User: The target is a bacterial HigA family addiction module antidote protein.

Target sequence: MTRANAKTATALPAIHPGEILSVEFLAPLGMSARALAHEINVTPARVSDIIAGRRGVTADTALRLGRYFGTSAEVWLNLQANYDLVTTSAELADVIDEITPRAA

Starting nanobody, numbered sequentially along its chain: QVQLQESGGGLVQPGGSLRLSCAASGFTLYVFEMSWVRQAPGKGLEVVSDISPVTGDTYYADSVRGRFTISRDNAKNTLYLQMNSLKPEDTAVYYCAKKQYIPGGPGSMYRGPGTQVTVSS

Here is the predicted structure of the unmutated complex.
Amino acid sequence: MTRANAKTATALPAIHPGEILSVEFLAPLGMSARALAHEINVTPARVSDIIAGRRGVTADTALRLGRYFGTSAEVWLNLQANYDLVTTSAELADVIDEITPRAA
Amino acid sequence: QVQLQESGGGLVQPGGSLRLSCAASGFTLYVFEMSWVRQAPGKGLEVVSDISPVTGDTYYADSVRGRFTISRDNAKNTLYLQMNSLKPEDTAVYYCAKKQYIPGGPGSMYRGPGTQVTVSS
């Protein structure tokens, strides 16, 4: 019998991708947000807004970051998805709880 | 400062089990691809297992598939290797390794000092 476990929602902390970008990538390289923006051909405002947590990472930005740093684009999109899921779940808990699961 | 510290090695009889731990500091463990790598006496390095960044998908060398399990505890920033059904050929120094994302250095890995595992009949 194949066990059909839905993948458990990740136990990952809800850390905005911008904080990961700043702390794990820019800080070790001594690189400014403005310098990164020039390297990936976006505005400095886009990068600074992402780092500050005011703006999410889209596929466009994820592809540019992946190319520049040698990660996959998926790393950035998965970080964004986890952040959105955790924060939105907290916001919509009552609304979601009113939905009846479909019987399997 | 990036630091990896392995522990949990030791002497064990064939068929026994050990759980290796790798405490990570100076970086957020789940952001990076992490691996267990071993070096048997007189041999080169062998990648034993990998865990993918974020999603946590796992991969194993054929020699250990079904016997070893890689996992991580993101709250403790710690990587694990559960080793079951140990064989003498599993005798090696086991290293925890972090993939580096530095321009000009694809495939580079930072590793800890390692922990000795000895499986003796």

All structures and binding outcomes here are predictions from a modeled interface, not measurements.

What does T58Q do in the first round?

Model: The binder's Thr58, in CDR2, has no consistent contact with the target. The replacement is predicted to leave binding about the same. Gln58 forms a backbone-to-backbone hydrogen bond with target Ala4, while binder Tyr59 settles against target Met1 and Thr2, and binder Arg65 hydrogen-bonds to that threonine. These additions bring no clear benefit, so the starting design remains the parent sequence.

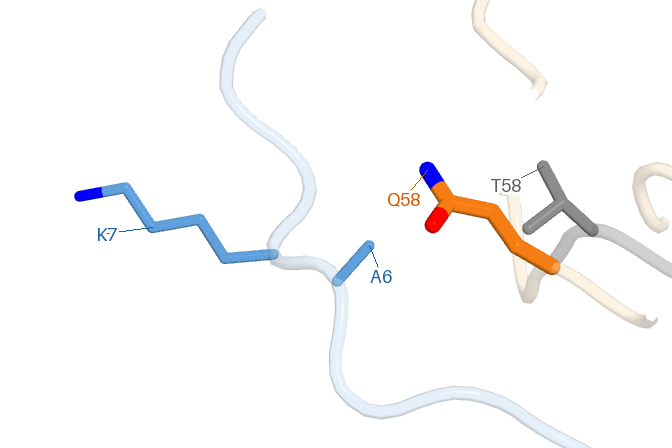
T58Q, with the old side chain in gray, the new one in orange, and target Ala6 and Lys7 in blue. These views use one predicted model apiece and draw its polar contacts as dashes; the text goes by what most predictions agree on, which may be fewer bonds.

User: What about T55R, in the same loop?

Model: Thr55 only grazes target Asn78. Arginine here is predicted to boost binding, and T55R enters the parent sequence. Arg55 rests against Asn78, although it also brings its positive charge near target Arg3. The longer reach probably provides enough packing to outweigh that repulsion.

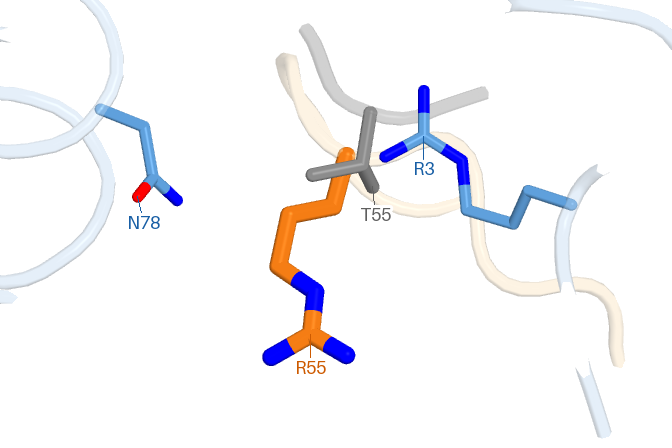
T55R beside target Arg3 and Asn78.

User: How does V54Q+G56P fare?

Model: In CDR2, Val54 lies against target Asn78 and Leu79, while Gly56 has no lasting contact. The pair is predicted to impair binding severely and is dropped. No reliable bound arrangement emerges. Glutamine may be too polar beside the leucine, or proline may restrict a backbone that needs glycine's freedom, but their effects cannot be separated.

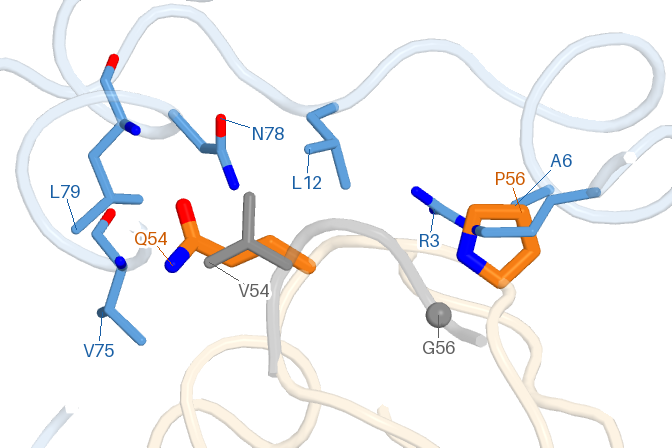
V54Q+G56P with target Arg3, Ala6, Leu12, Val75, Asn78 and Leu79.

User: What happens with P103G in CDR3?

Model: Pro103 nestles against Leu29, Tyr68 and Phe69, a hydrophobic patch on the target's helices. Glycine is predicted to diminish binding, so proline stays. Gly103 holds no steady contact, and the binder shifts. Its Ile102 now meets target Phe25 and Leu29, its Val31 loses Phe25, and its Arg55 moves away from target Arg3. Proline's ring likely supplies both nonpolar surface and loop rigidity, neither of which glycine offers.

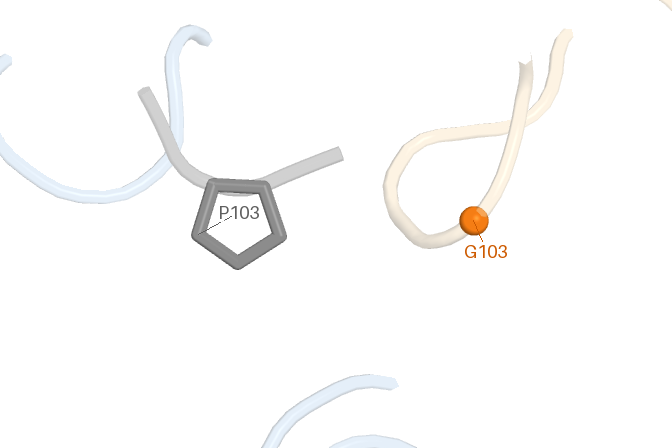
Close-up of P103G in the binder.

User: And F27E+T28A in CDR1?

Model: Phe27 brushes target Glu24, while Thr28 hydrogen-bonds to it, including through the backbone. Together the replacements are predicted to diminish binding sharply, and the parent sequence stands. The binder can no longer be placed with confidence. Alanine removes a hydroxyl suited to the target's carboxylate, and Glu27 adds a like charge nearby; either could be responsible.

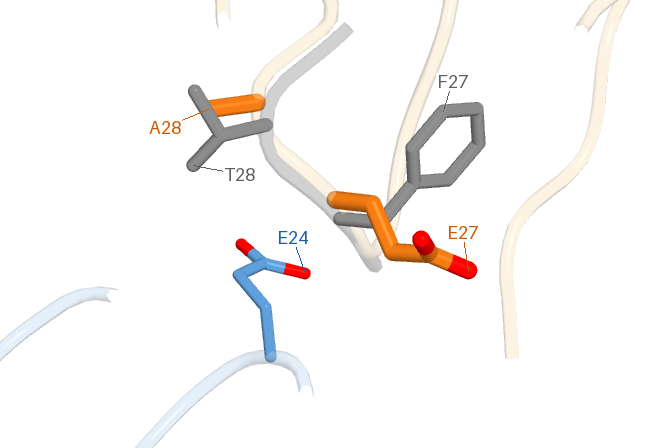
F27E+T28A near target Glu24.

User: What is the result of V54N+D57A?

Model: In CDR2, Val54 presses against target Asn78 and Leu79, and Asp57 lies against target Arg3. This round is predicted to impair binding drastically, so neither replacement is kept. How the variant would sit on the target is uncertain. Asparagine puts a polar group where valine offers nonpolar packing, and alanine removes a negative charge that complements the target's arginine. Either or both may account for the loss.

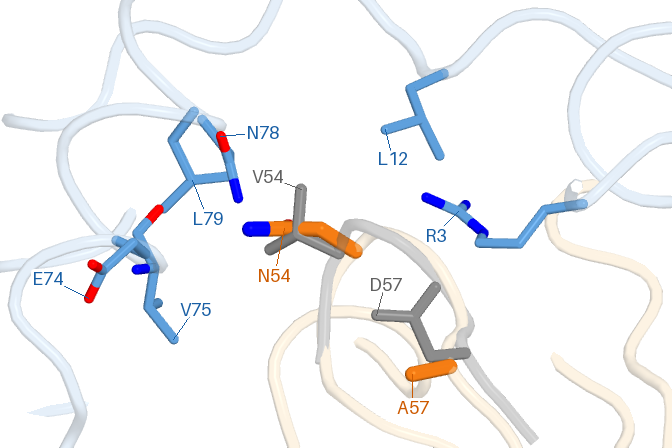
V54N+D57A with target Arg3, Leu12, Glu74, Val75, Asn78 and Leu79.

User: What does R55Q do?

Model: Arg55 leans on target Asn78, close to the positive charge of target Arg3. Binding is predicted to be essentially unchanged, and Arg55 is retained. Gln55 keeps the Asn78 contact without the charge conflict. This suggests that reaching Asn78 matters more at this position than carrying a positive charge.

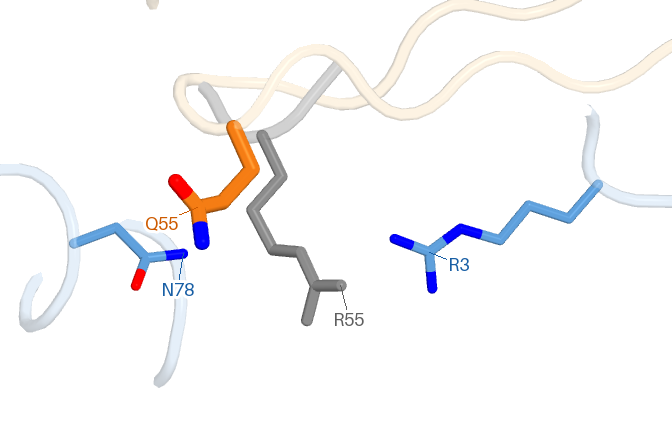
R55Q alongside target Arg3 and Asn78.

User: How about Y30F+T58Q?

Model: Tyr30 in CDR1 sits against Leu12 and Pro13 in a target loop, while Thr58 has no regular partner. This combination is predicted to improve binding, and both replacements join the parent sequence. Phe30 keeps the tyrosine's contacts and adds target Ile15. Gln58 pairs its backbone with that of target Ala4 and hydrogen-bonds to target Asn5.

Removing the hydroxyl plausibly suits the ring's hydrophobic surroundings. T58Q alone makes little difference in the starting design, which points toward Y30F, but that replacement is not tested separately and the two may cooperate.

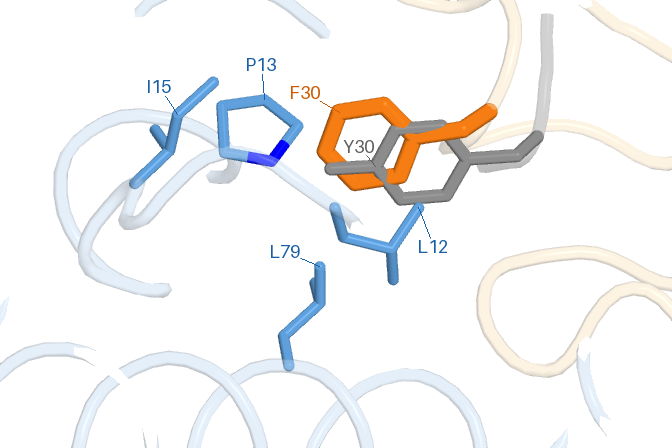
Y30F among target Leu12, Pro13, Ile15 and Leu79.

User: What comes of T28S?

Model: Thr28 provides CDR1's hydrogen bonds to target Glu24. Serine is predicted to impair binding greatly and is not adopted. There is no dependable model of the resulting complex. Serine keeps the hydroxyl and lacks only a methyl group, so threonine's branched shape may be what orients the hydroxyl or steadies the loop.

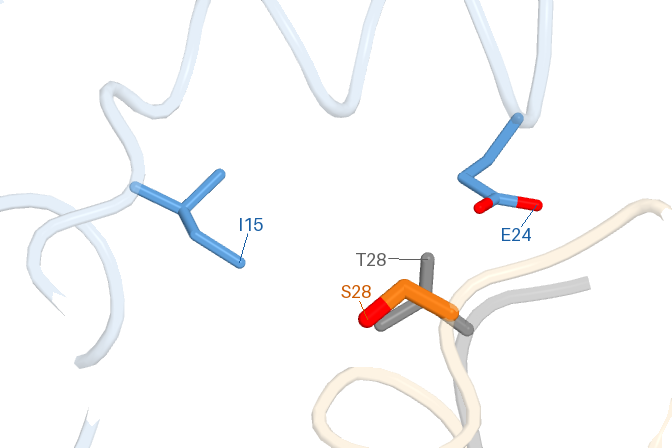
T28S near target Ile15 and Glu24.

User: And if the round is T28Y+V54I?

Model: Thr28 bonds to target Glu24, and Val54 contacts target Asn78 and Leu79. These replacements are predicted to diminish binding, so neither is kept. Tyr28 lies across target Ile15, Ile20 and Glu24, retains the backbone hydrogen bond and adds a bond to target Glu19. Ile54 keeps valine's partners and also reaches target Val75. In CDR3, Ile102 gains target Leu29 while Pro103 loses target Tyr68.

The added contacts do not explain the outcome. Extra bulk at either position may disturb how the rest of the binder sits.

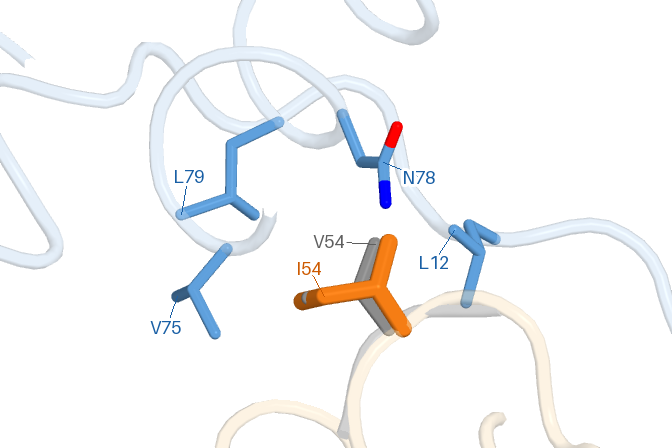
V54I among target Leu12, Val75, Asn78 and Leu79.

User: What is the effect of Y101V?

Model: Tyr101 in CDR3 rests on the target loop at Gly70 and Thr71. Valine is predicted to make little difference to binding, leaving the parent sequence as it is. Val101 contacts target Phe25 instead, so one packing interaction seems to compensate for another.

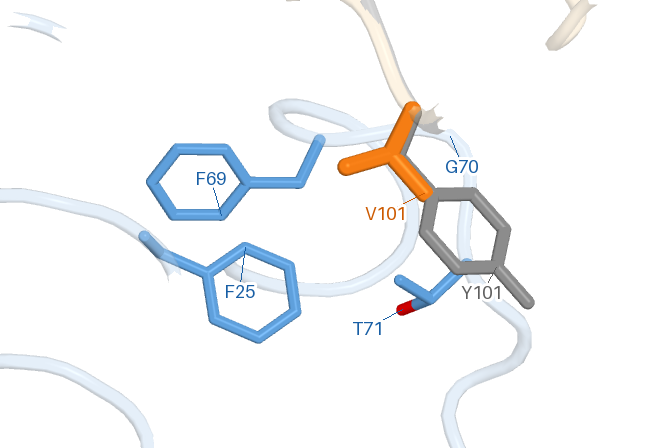
Y101V with target Phe25, Phe69, Gly70 and Thr71.

User: How does Y59E turn out?

Model: Tyr59 in CDR2 lies along Met1, Thr2 and Arg3 at the target's N-terminus. Binding is predicted to hold roughly steady, and Tyr59 stays. Glu59 makes no persistent contact, even with the oppositely charged Arg3. The ring's packing against this possibly flexible tail therefore appears to contribute little.

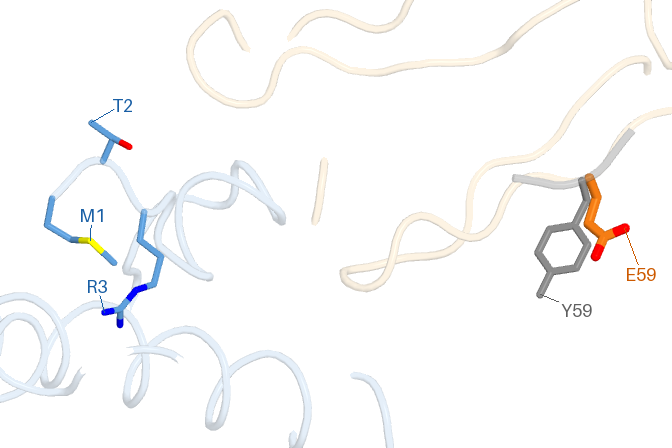
Y59E beside target Met1, Thr2 and Arg3.

User: What about V54I+G56K?

Model: Val54 sits on target Asn78 and Leu79, and Gly56 lightly touches target Thr8. The pair is predicted to diminish binding drastically and is set aside. The binder finds no convincing placement. Isoleucine could crowd the target helix, or lysine could strain a CDR2 turn suited to glycine, but this round isolates neither.

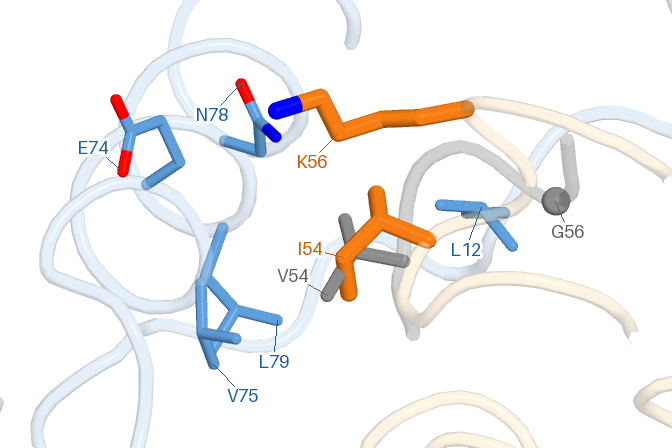
V54I+G56K with target Leu12, Glu74, Val75, Asn78 and Leu79.

User: What follows from F30L+D50V?

Model: Phe30 fits against target Leu12, Pro13 and Ile15, while Asp50 in CDR2 just skims target Met1. This round is predicted to impair binding heavily, so the parent sequence is unchanged. Leu30 holds only Pro13, and Val50 remains at the fringe of Met1. Losing the broad aromatic surface is a plausible cause, though an effect of Val50 on the binder's own structure cannot be excluded.

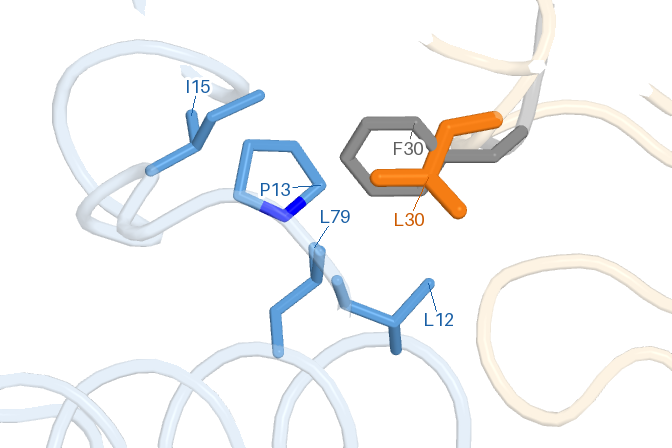
F30L with target Leu12, Pro13, Ile15 and Leu79.

User: And F30H by itself?

Model: Phe30 again starts against target Leu12, Pro13 and Ile15. Histidine is predicted to diminish binding steeply, and phenylalanine is retained. His30 makes only glancing contact with target Ile15 and Leu79. Its smaller, more polar ring probably cannot cover this hydrophobic patch, so aromatic character alone seems insufficient.

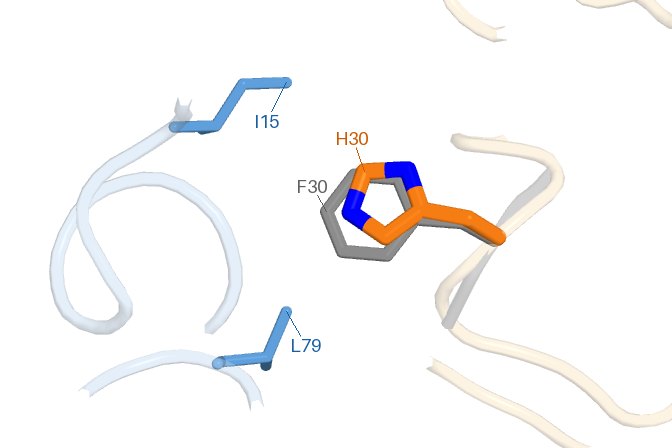
F30H near target Ile15 and Leu79.

User: What does Y101N do?

Model: Tyr101 lies over target Gly70 and Thr71. Asparagine is predicted to boost binding, and Y101N is carried into the parent sequence. Asn101 contacts target Phe25 and hydrogen-bonds to the backbone of target Phe69, while binder Lys99 gains a bond to the backbone of target Gly70. Valine also reaches Phe25 without a clear gain, so the benefit likely comes from these hydrogen bonds, which a compact polar side chain allows.

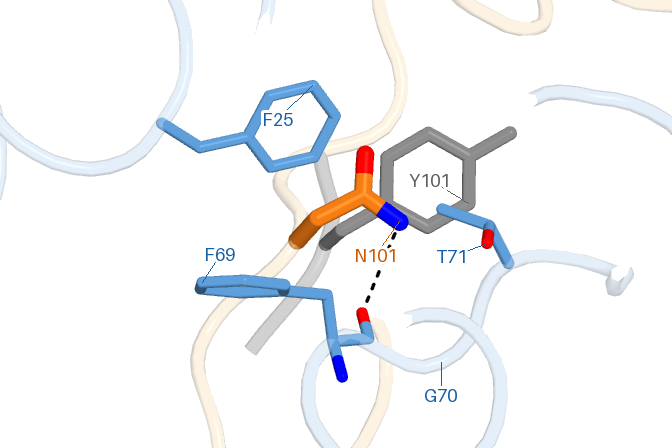
Y101N among target Phe25, Phe69, Gly70 and Thr71.

User: How does F27T+N101R fare?

Model: Phe27 is in marginal contact with target Glu24, and Asn101 engages target Phe25 and the Phe69 backbone. The combination is predicted to impair binding severely and is not kept. Thr27 gains a hydrogen bond to Glu24, and binder Val47 meets target Met1. However, Arg101 only grazes target Phe69 and Gly70, and binder Lys99 loses its bond to Gly70. Disruption of the CDR3 hydrogen bonds is a likely reason, although removing Phe27 could also unsettle CDR1.

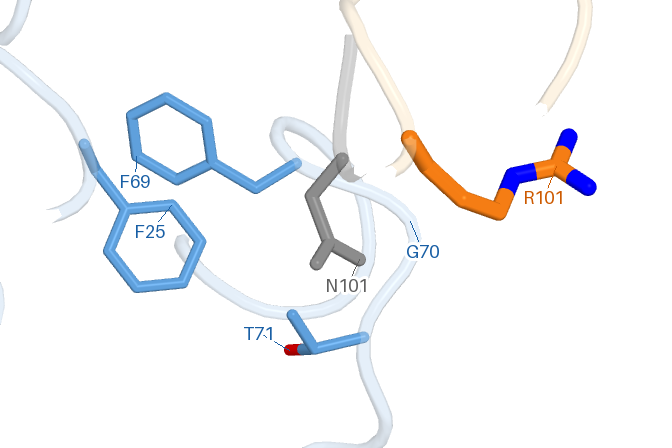
N101R with target Phe25, Phe69, Gly70 and Thr71.

User: Which design is best overall, and what does this target want from a binder?

Model: The best design carries Y30F+T55R+T58Q+Y101N and is predicted to improve binding greatly over the start.

Final sequence: QVQLQESGGGLVQPGGSLRLSCAASGFTLFVFEMSWVRQAPGKGLEVVSDISPVRGDQYYADSVRGRFTISRDNAKNTLYLQMNSLKPEDTAVYYCAKKQNIPGGPGSMYRGPGTQVTVSS

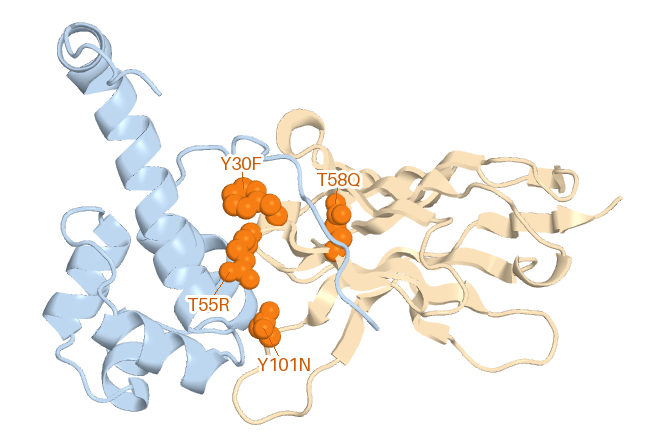
The whole final complex, with the target in pale blue, the binder in pale orange and the replaced side chains as orange spheres.

The predictions favor an interface shared across all three binder loops. CDR1 needs Thr28 to hydrogen-bond with target Glu24 and the large nonpolar ring of Phe30 to cover target Leu12, Pro13, Ile15 and Leu79. Binder Val31 and Phe32 add packing around target Phe25.

In CDR2, they favor keeping Val54 against target Val75, Asn78 and Leu79, with a long polar residue, arginine or glutamine, at position 55. Binder residues 57 to 60 follow the target's N-terminal tail, with a salt bridge from Asp57 to target Arg3, though the Tyr59 ring appears dispensable. In CDR3, they favor Asn101 and Lys99 bonding to the target backbone, and Pro103 against target Leu29, Tyr68 and Phe69.

The predictions argue against serine at binder position 28, histidine at 30 and glycine at 103. Replacing Val54 or Gly56, or introducing Leu30 or Arg101, also looks unfavorable, although that evidence comes only from paired replacements.